User: How can a nanobody fit a site where acidic and polar side chains lie beside prolines and leucines? The target is a DUF4390 domain-containing protein from Gammaproteobacteria.

Target: MQKNNNCHPGPVATLVVLAAMLCTGTLHAQDMGLEIRHASTRLNAGVWYLDARIDYRLNRETLEALQSGIPLTFELQVEVARNRRWLPDEDVALLRQYFELSWQPLAEGYLVRNKNSGYQRTHTTLYAALNDLGRITSLPLIDAAIIDESEEYDVSLRAVLDQQQLPGPLRMLTFWDDGFTLESEWYRWRLKPEKES

Starting nanobody: QVQLQESGGGSVQAGGSLKLSCAASGRTLIVGIIGWFRQAPGQDREFVATILQFGTAFYADSVKGRFTISRDNAKNTGYLQMNSLKPEDTAVYYCAALILSSDSSGKPKDYWGQGTQVTVSS

Predicted structure:
Amino acid sequence: MQKNNNCHPGPVATLVVLAAMLCTGTLHAQDMGLEIRHASTRLNAGVWYLDARIDYRLNRETLEALQSGIPLTFELQVEVARNRRWLPDEDVALLRQYFELSWQPLAEGYLVRNKNSGYQRTHTTLYAALNDLGRITSLPLIDAAIIDESEEYDVSLRAVLDQQQLPGPLRMLTFWDDGFTLESEWYRWRLKPEKES
Amino acid sequence: QVQLQESGGGSVQAGGSLKLSCAASGRTLIVGIIGWFRQAPGQDREFVATILQFGTAFYADSVKGRFTISRDNAKNTGYLQMNSLKPEDTAVYYCAALILSSDSSGKPKDYWGQGTQVTVSS
Repeated sequence: MQKNNNCHPGPVATLVVLAAMLCTGTLHAQDMGLEIRHASTRLNAGVWYLDARIDYRLNRETLEALQSGIPLTFELQVEVARNRRWLPDEDVALLRQYFELSWQPLAEGYLVRNKNSGYQRTHTTLYAALNDLGRITSLPLIDAAIIDESEEYDVSLRAVLDQQQLPGPLRMLTFWDDGFTLESEWYRWRLKPEKES
Repeated sequence: QVQLQESGGGSVQAGGSLKLSCAASGRTLIVGIIGWFRQAPGQDREFVATILQFGTAFYADSVKGRFTISRDNAKNTGYLQMNSLKPEDTAVYYCAALILSSDSSGKPKDYWGQGTQVTVSS
């Protein structure tokens, strides 16, 4: 039986007992956190760019898995939607970025790699590596020509831990399934030009 | 040049015990994850147990409480102690390991053993 989900309805006492039994897996997911601290967009030379700060917290088991050779893949999902007063919002753009965090035993360090660009950087500490993962600076988002200045647009950002990147035969190792929450909340803001001083 | 060598398979009566070993060999070897999988005839390969580099272990529900995975990092060897064996445990058991430092590219690579037969008679 897959060990998922603590939210079955029932009598209060039964629900509390079931929640307590399942919260061990949920507590492991809640000990890990992906949180958007700040995100904004700015227009420069005809292109909208994304800046963001993401807080990544790993639990002990995830760190041991990383040091045992399991790479961690994080996905940034960025959506731009045009607001429509009498209709559902219209999807304008979707950008996905994939970052890999891995342990390099011979170098005794952590490798952060952007899987989309191939750019990579090594750090001697986990803290520095997670800080690098969480710093998004000047990520190109959308051409300004696509944005109609008379319309309103929202930008939404979410970070997701993607475990589908396990090496071949070891994909059967599913110790992440047991009730873990592996997504940040959506962080949403309005697409607006900043005024220059 | 990395090889995994399994040993310890064989036949036992129901309720008996066996201990499987998986020795990794190669130059400049760092062994990450070690896992055991099994395959009965006509069935898909099934996860049995895995152990992370520093001892955290996970088990399939069907073997929890009966099987114990362990490792000796100095010998680059993993072990599966199988107690209270049942006829349903009859299968070819495969060791798998993620090797972190055996390749000149530096990328981790997974390896599989040849398999060892475990047969449990009623």

Expert: It has to cover nonpolar surface without stranding polar groups. All structures and binding outcomes here are computed, not measured. Numbering is sequential along each chain, and each variant is compared with the baseline, the best design so far.

User: Does L52→A in the binder's CDR2 weaken the interaction?

Expert: Yes, the predicted interaction weakens greatly. L52 rests against the target's helical E64, A65 and S68. Alanine probably leaves that space unfilled, and no reliable complex emerges.

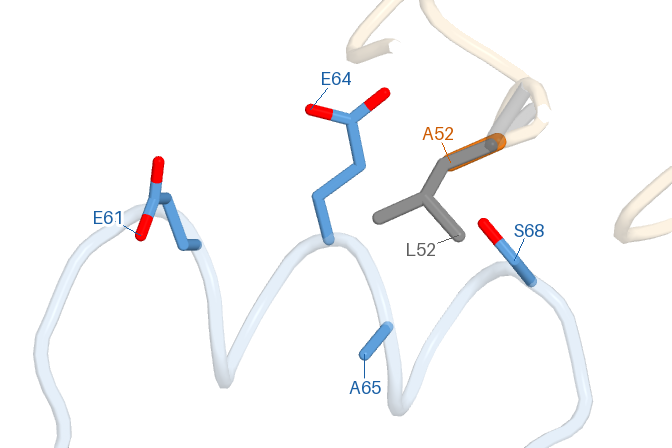
L52→A overlaid on the baseline pose near target E64, A65 and S68, with the old side chain gray, the new orange and target residues blue. Dashes in these pictures mark polar contacts in a single prediction; a bond that most other predictions lack is treated as absent in the text.

User: Does I33→H in CDR1 improve binding?

Expert: No, predicted binding declines sharply. I33 touches target S68 and I70, with a backbone-to-backbone hydrogen bond to S68. The histidine variant has no dependable placement, perhaps because a polar ring suits I70 poorly.

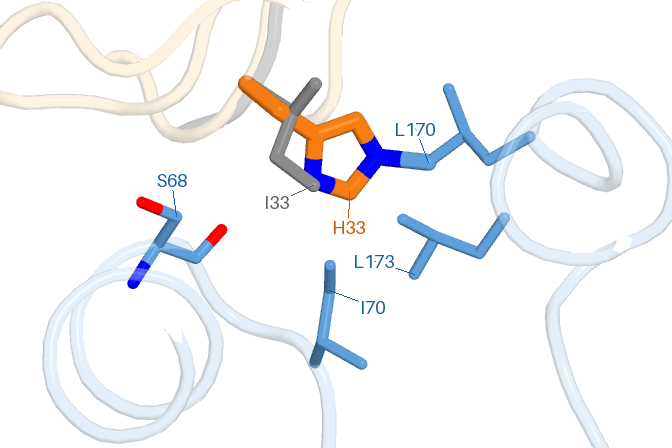
I33→H near target S68, I70, L170 and L173.

User: What is the effect of F54→Y in CDR2?

Expert: Neutral: modelled binding is essentially unaltered. Both rings lie against target E64 and Q67, and the backbone hydrogen bond to E64 persists. The hydroxyl apparently adds little.

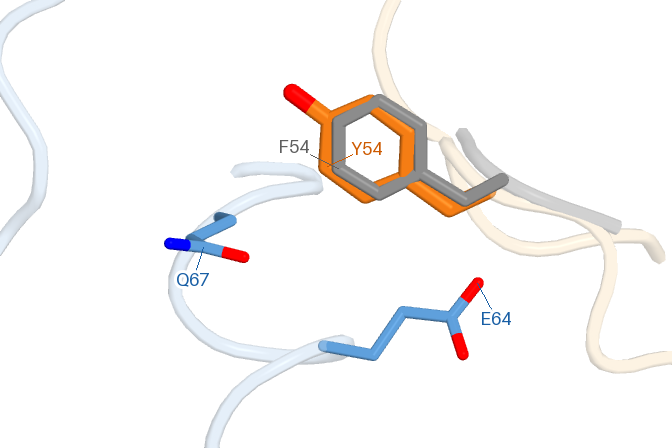
F54→Y beside target E64 and Q67.

User: Does F54→H/P108→A hold the target more tightly?

Expert: Seemingly not; its predicted grip is far looser, with no trustworthy pose. F54 meets target E64 and Q67, while P108 in CDR3 only grazes G69. Either lost ring surface or a more flexible loop could be responsible.

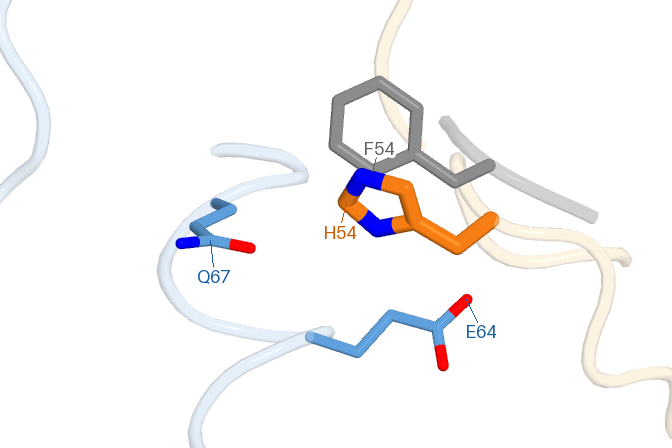
F54→H beside target E64 and Q67.

User: If we make L52→F/D110→N, do we lose affinity?

Expert: No, predicted affinity is kept. F52 retains target E64 and A65 but loses S68, while N110 in CDR3 retains P169 but loses L170. With no gain, the starting design remains the baseline.

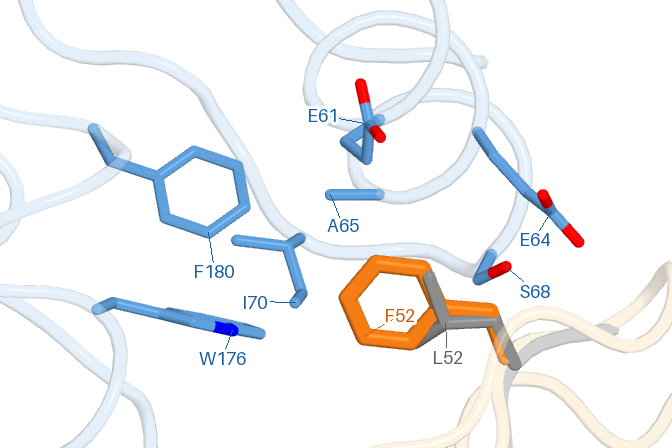
L52→F among target residues including E64, A65 and S68.

User: Does I33→L/L98→F, in CDR1 and CDR3, damage binding?

Expert: It doesn't; computed binding improves, and this becomes the baseline. The nanobody shifts. L33 gives up the S68 hydrogen bond, keeps target I70 and reaches P167, P169 and L170. F98 trades G69 and L170 for I70, P71 and P167. Broader coverage of nonpolar surface may explain the gain, but neither substitution can claim it alone.

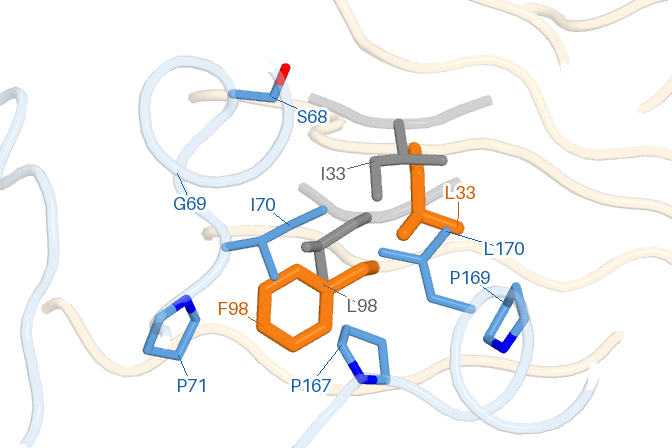
I33→L/L98→F near target I70, P71, P167, P169 and L170.

User: Does F54→L weaken the interaction?

Expert: Yes, the modelled interaction weakens. Leucine makes a backbone hydrogen bond to target E64 but loses phenylalanine's contact with Q67, and binder L33 slips off I70 and P167. Those losses plausibly outweigh the bond.

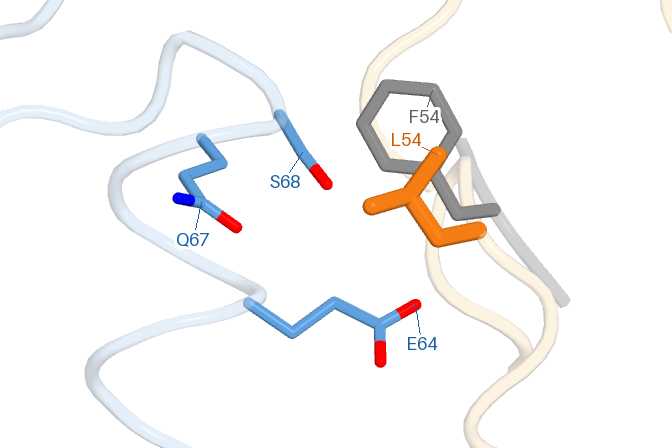
F54→L near target E64, Q67 and S68.

User: Is binding improved with F54→V?

Expert: Yes, predicted binding improves, so V54 joins the baseline. Valine keeps target E64 and Q67 and adds S68, both through packing and a backbone hydrogen bond, although binder G55 and T56 lose backbone bonds to E64. Its compact shape may seat the loop closer to the helix.

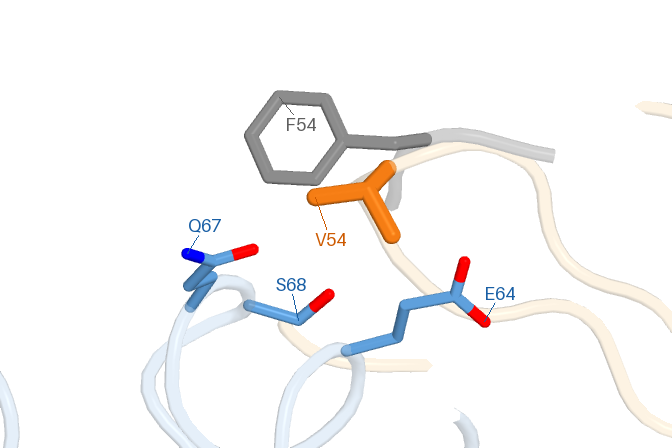
F54→V near target E64, Q67 and S68.

User: How does L52→Y affect binding?

Expert: Unfavourably: computed binding suffers badly. Tyrosine keeps target E64 and A65, adds S68 and I70, and hydrogen-bonds to the E61 backbone, while binder L33 loses P167. These contacts do not explain so large a drop.

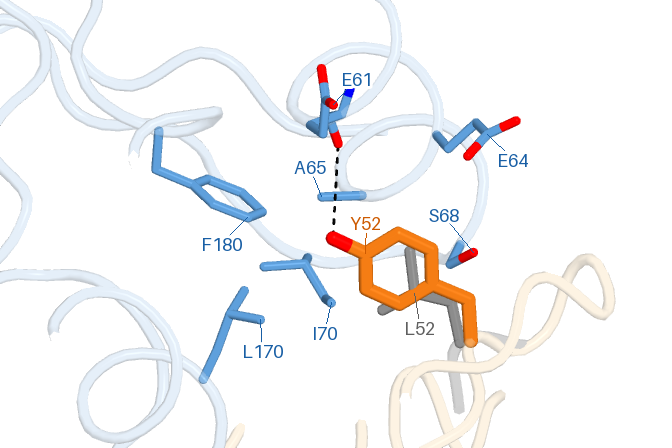
L52→Y near target E61, E64, A65, S68 and I70.

User: Does F98→E hold on more tightly?

Expert: Seemingly not; the predicted grip loosens drastically and the placement becomes uncertain. F98 covers target I70, P71 and P167, whose side chains offer a carboxylate no partner, so burying a charge there is probably costly.

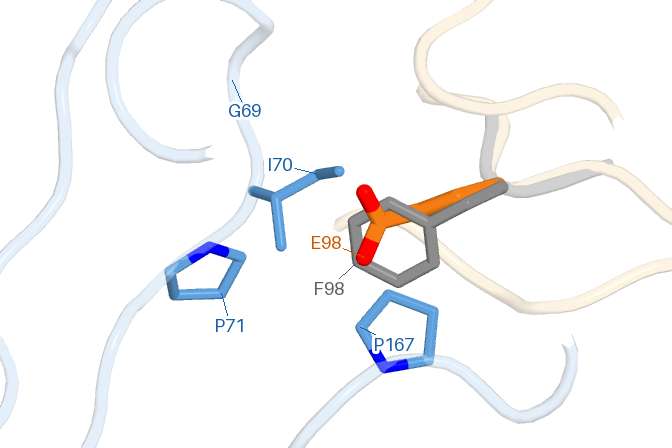
F98→E overlaid on the baseline pose near target I70, P71 and P167.

User: Do we lose affinity with L33→I/Q53→K?

Expert: No, expected affinity is about the same, and the baseline stands. I33 touches the same nonpolar target residues as L33. K53 in CDR2 keeps the contact with S68 and the hydrogen bond to it, which uses the binder's backbone and so needs no particular side chain.

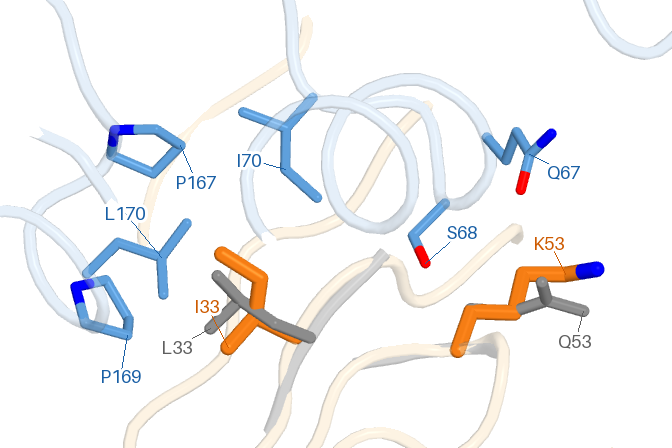
L33→I/Q53→K near target S68, I70, P167, P169 and L170.

User: Does L52→S damage binding?

Expert: It does; predicted binding suffers severely, with no credible complex. Like alanine, serine is probably too small to replace leucine against target E64 and A65.

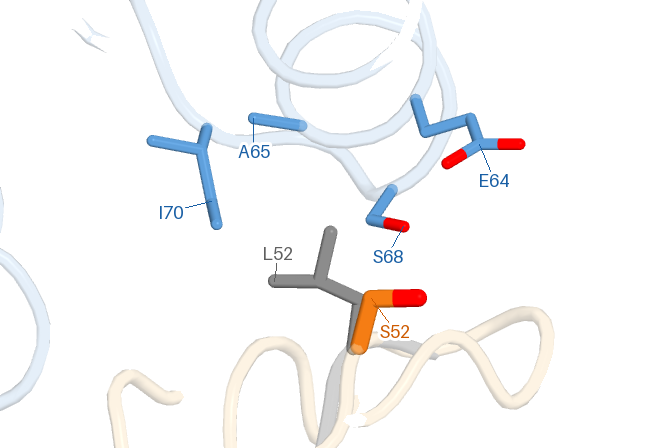
L52→S overlaid on the baseline pose near target E64, A65 and S68.

User: Does T50→H/L52→Q, both in CDR2, weaken the interaction?

Expert: Yes, the modelled interaction is much weaker and the pose unresolved. T50 only brushes target P169, L170 and L173, while L52 leans on E64 and A65. Polar replacements may suit both spots poorly, but their effects cannot be separated.

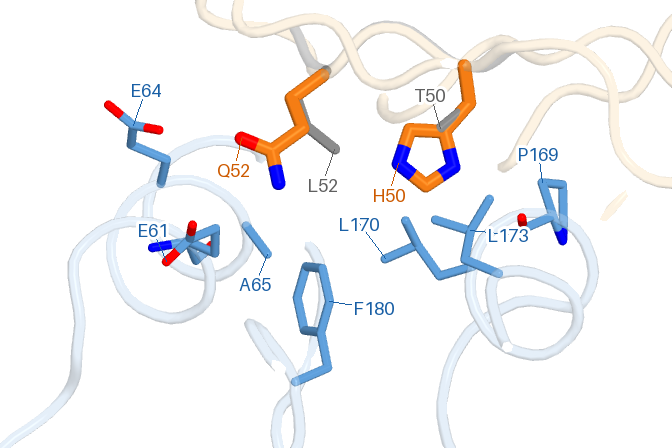
T50→H/L52→Q overlaid on the baseline pose near target E64, A65, P169, L170 and L173.

User: Does T50→D improve binding?

Expert: No, predicted binding falls steeply, and no convincing arrangement appears. Aspartate would have to shed water beside target P169, L170 and L173, probably with nothing to compensate.

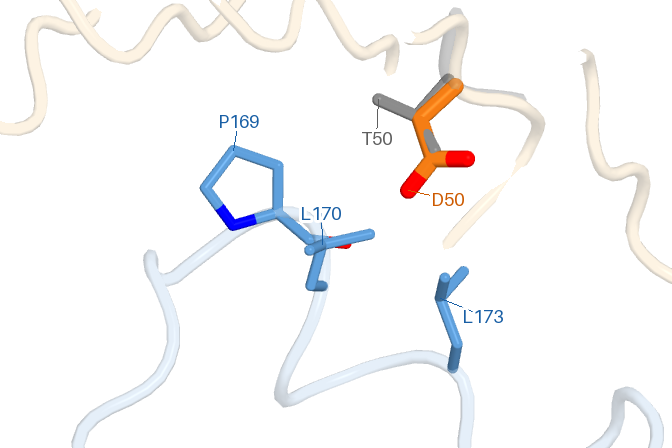
T50→D overlaid on the baseline pose near target P169, L170 and L173.

User: What is the effect of T50→I?

Expert: Favourable: computed binding improves, and I50 enters the baseline. Threonine's glancing contact with target P169, L170 and L173 becomes real packing. Isoleucine keeps the branched shape while replacing the hydroxyl with hydrocarbon, which likely fills the gap.

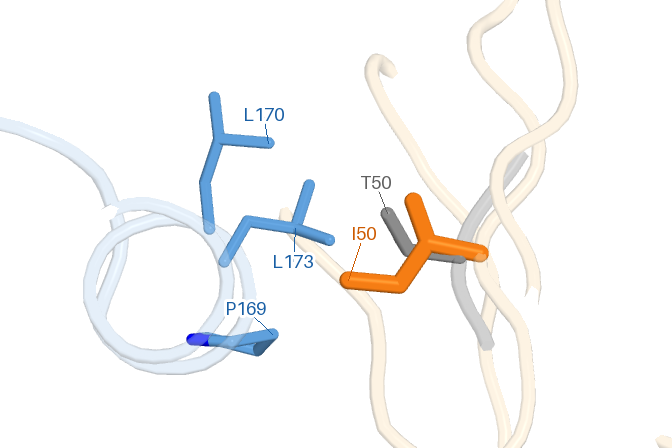
T50→I beside target P169, L170 and L173.

User: Does F58→K in CDR2 tighten the hold?

Expert: Seemingly not; the predicted grip stays similar, so F58 remains. Its ring touches target E61, L173 and F180. Lysine instead forms a salt bridge with D177 but sits near the like-charged R60, and binder L52 loses A65. The gains and costs appear to cancel.

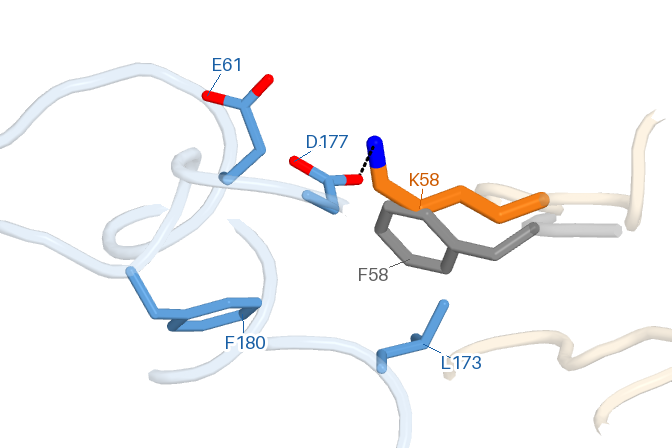
F58→K near target E61, L173, D177 and F180.

User: Which design is best overall?

Expert: The one carrying I33→L/T50→I/F54→V/L98→F. It is predicted to bind far better than the start, with a confidently modelled interface.

Final nanobody: QVQLQESGGGSVQAGGSLKLSCAASGRTLIVGLIGWFRQAPGQDREFVAIILQVGTAFYADSVKGRFTISRDNAKNTGYLQMNSLKPEDTAVYYCAAFILSSDSSGKPKDYWGQGTQVTVSS

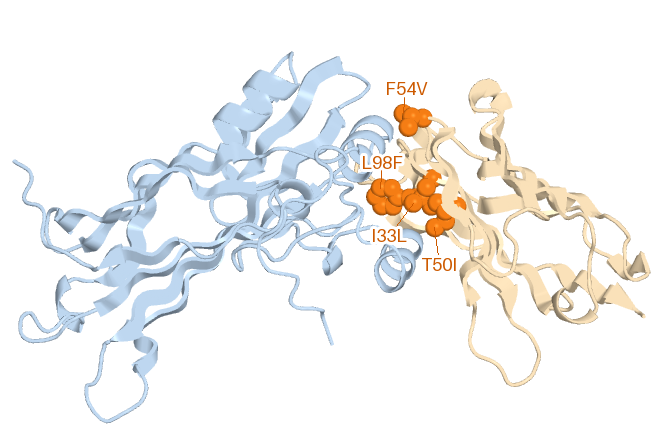
The final complex, with the target pale blue, the binder pale orange and side chains that differ from the start as orange spheres.

User: What does this target want from a binder?

Expert: The predictions favor nonpolar side chains over the target's proline-rich patch: leucine or isoleucine at binder position 33 against P167, P169 and L170, isoleucine at 50 against P169, L170 and L173, and phenylalanine at 98 against I70, P71 and P167.

Along the target's E64 to S68 helix, they favor leucine at binder position 52, valine at 54, and backbone hydrogen bonds from 53 and 54 to S68. Phenylalanine at 52 is tolerated in an earlier paired variant, and positions 53 and 58 can accept lysine without gain.

They argue against acidic side chains at 50 or 98, histidine at 33, leucine at 54, and alanine, serine or tyrosine at 52. Close fit appears to matter more than simply adding a hydrogen bond or salt bridge.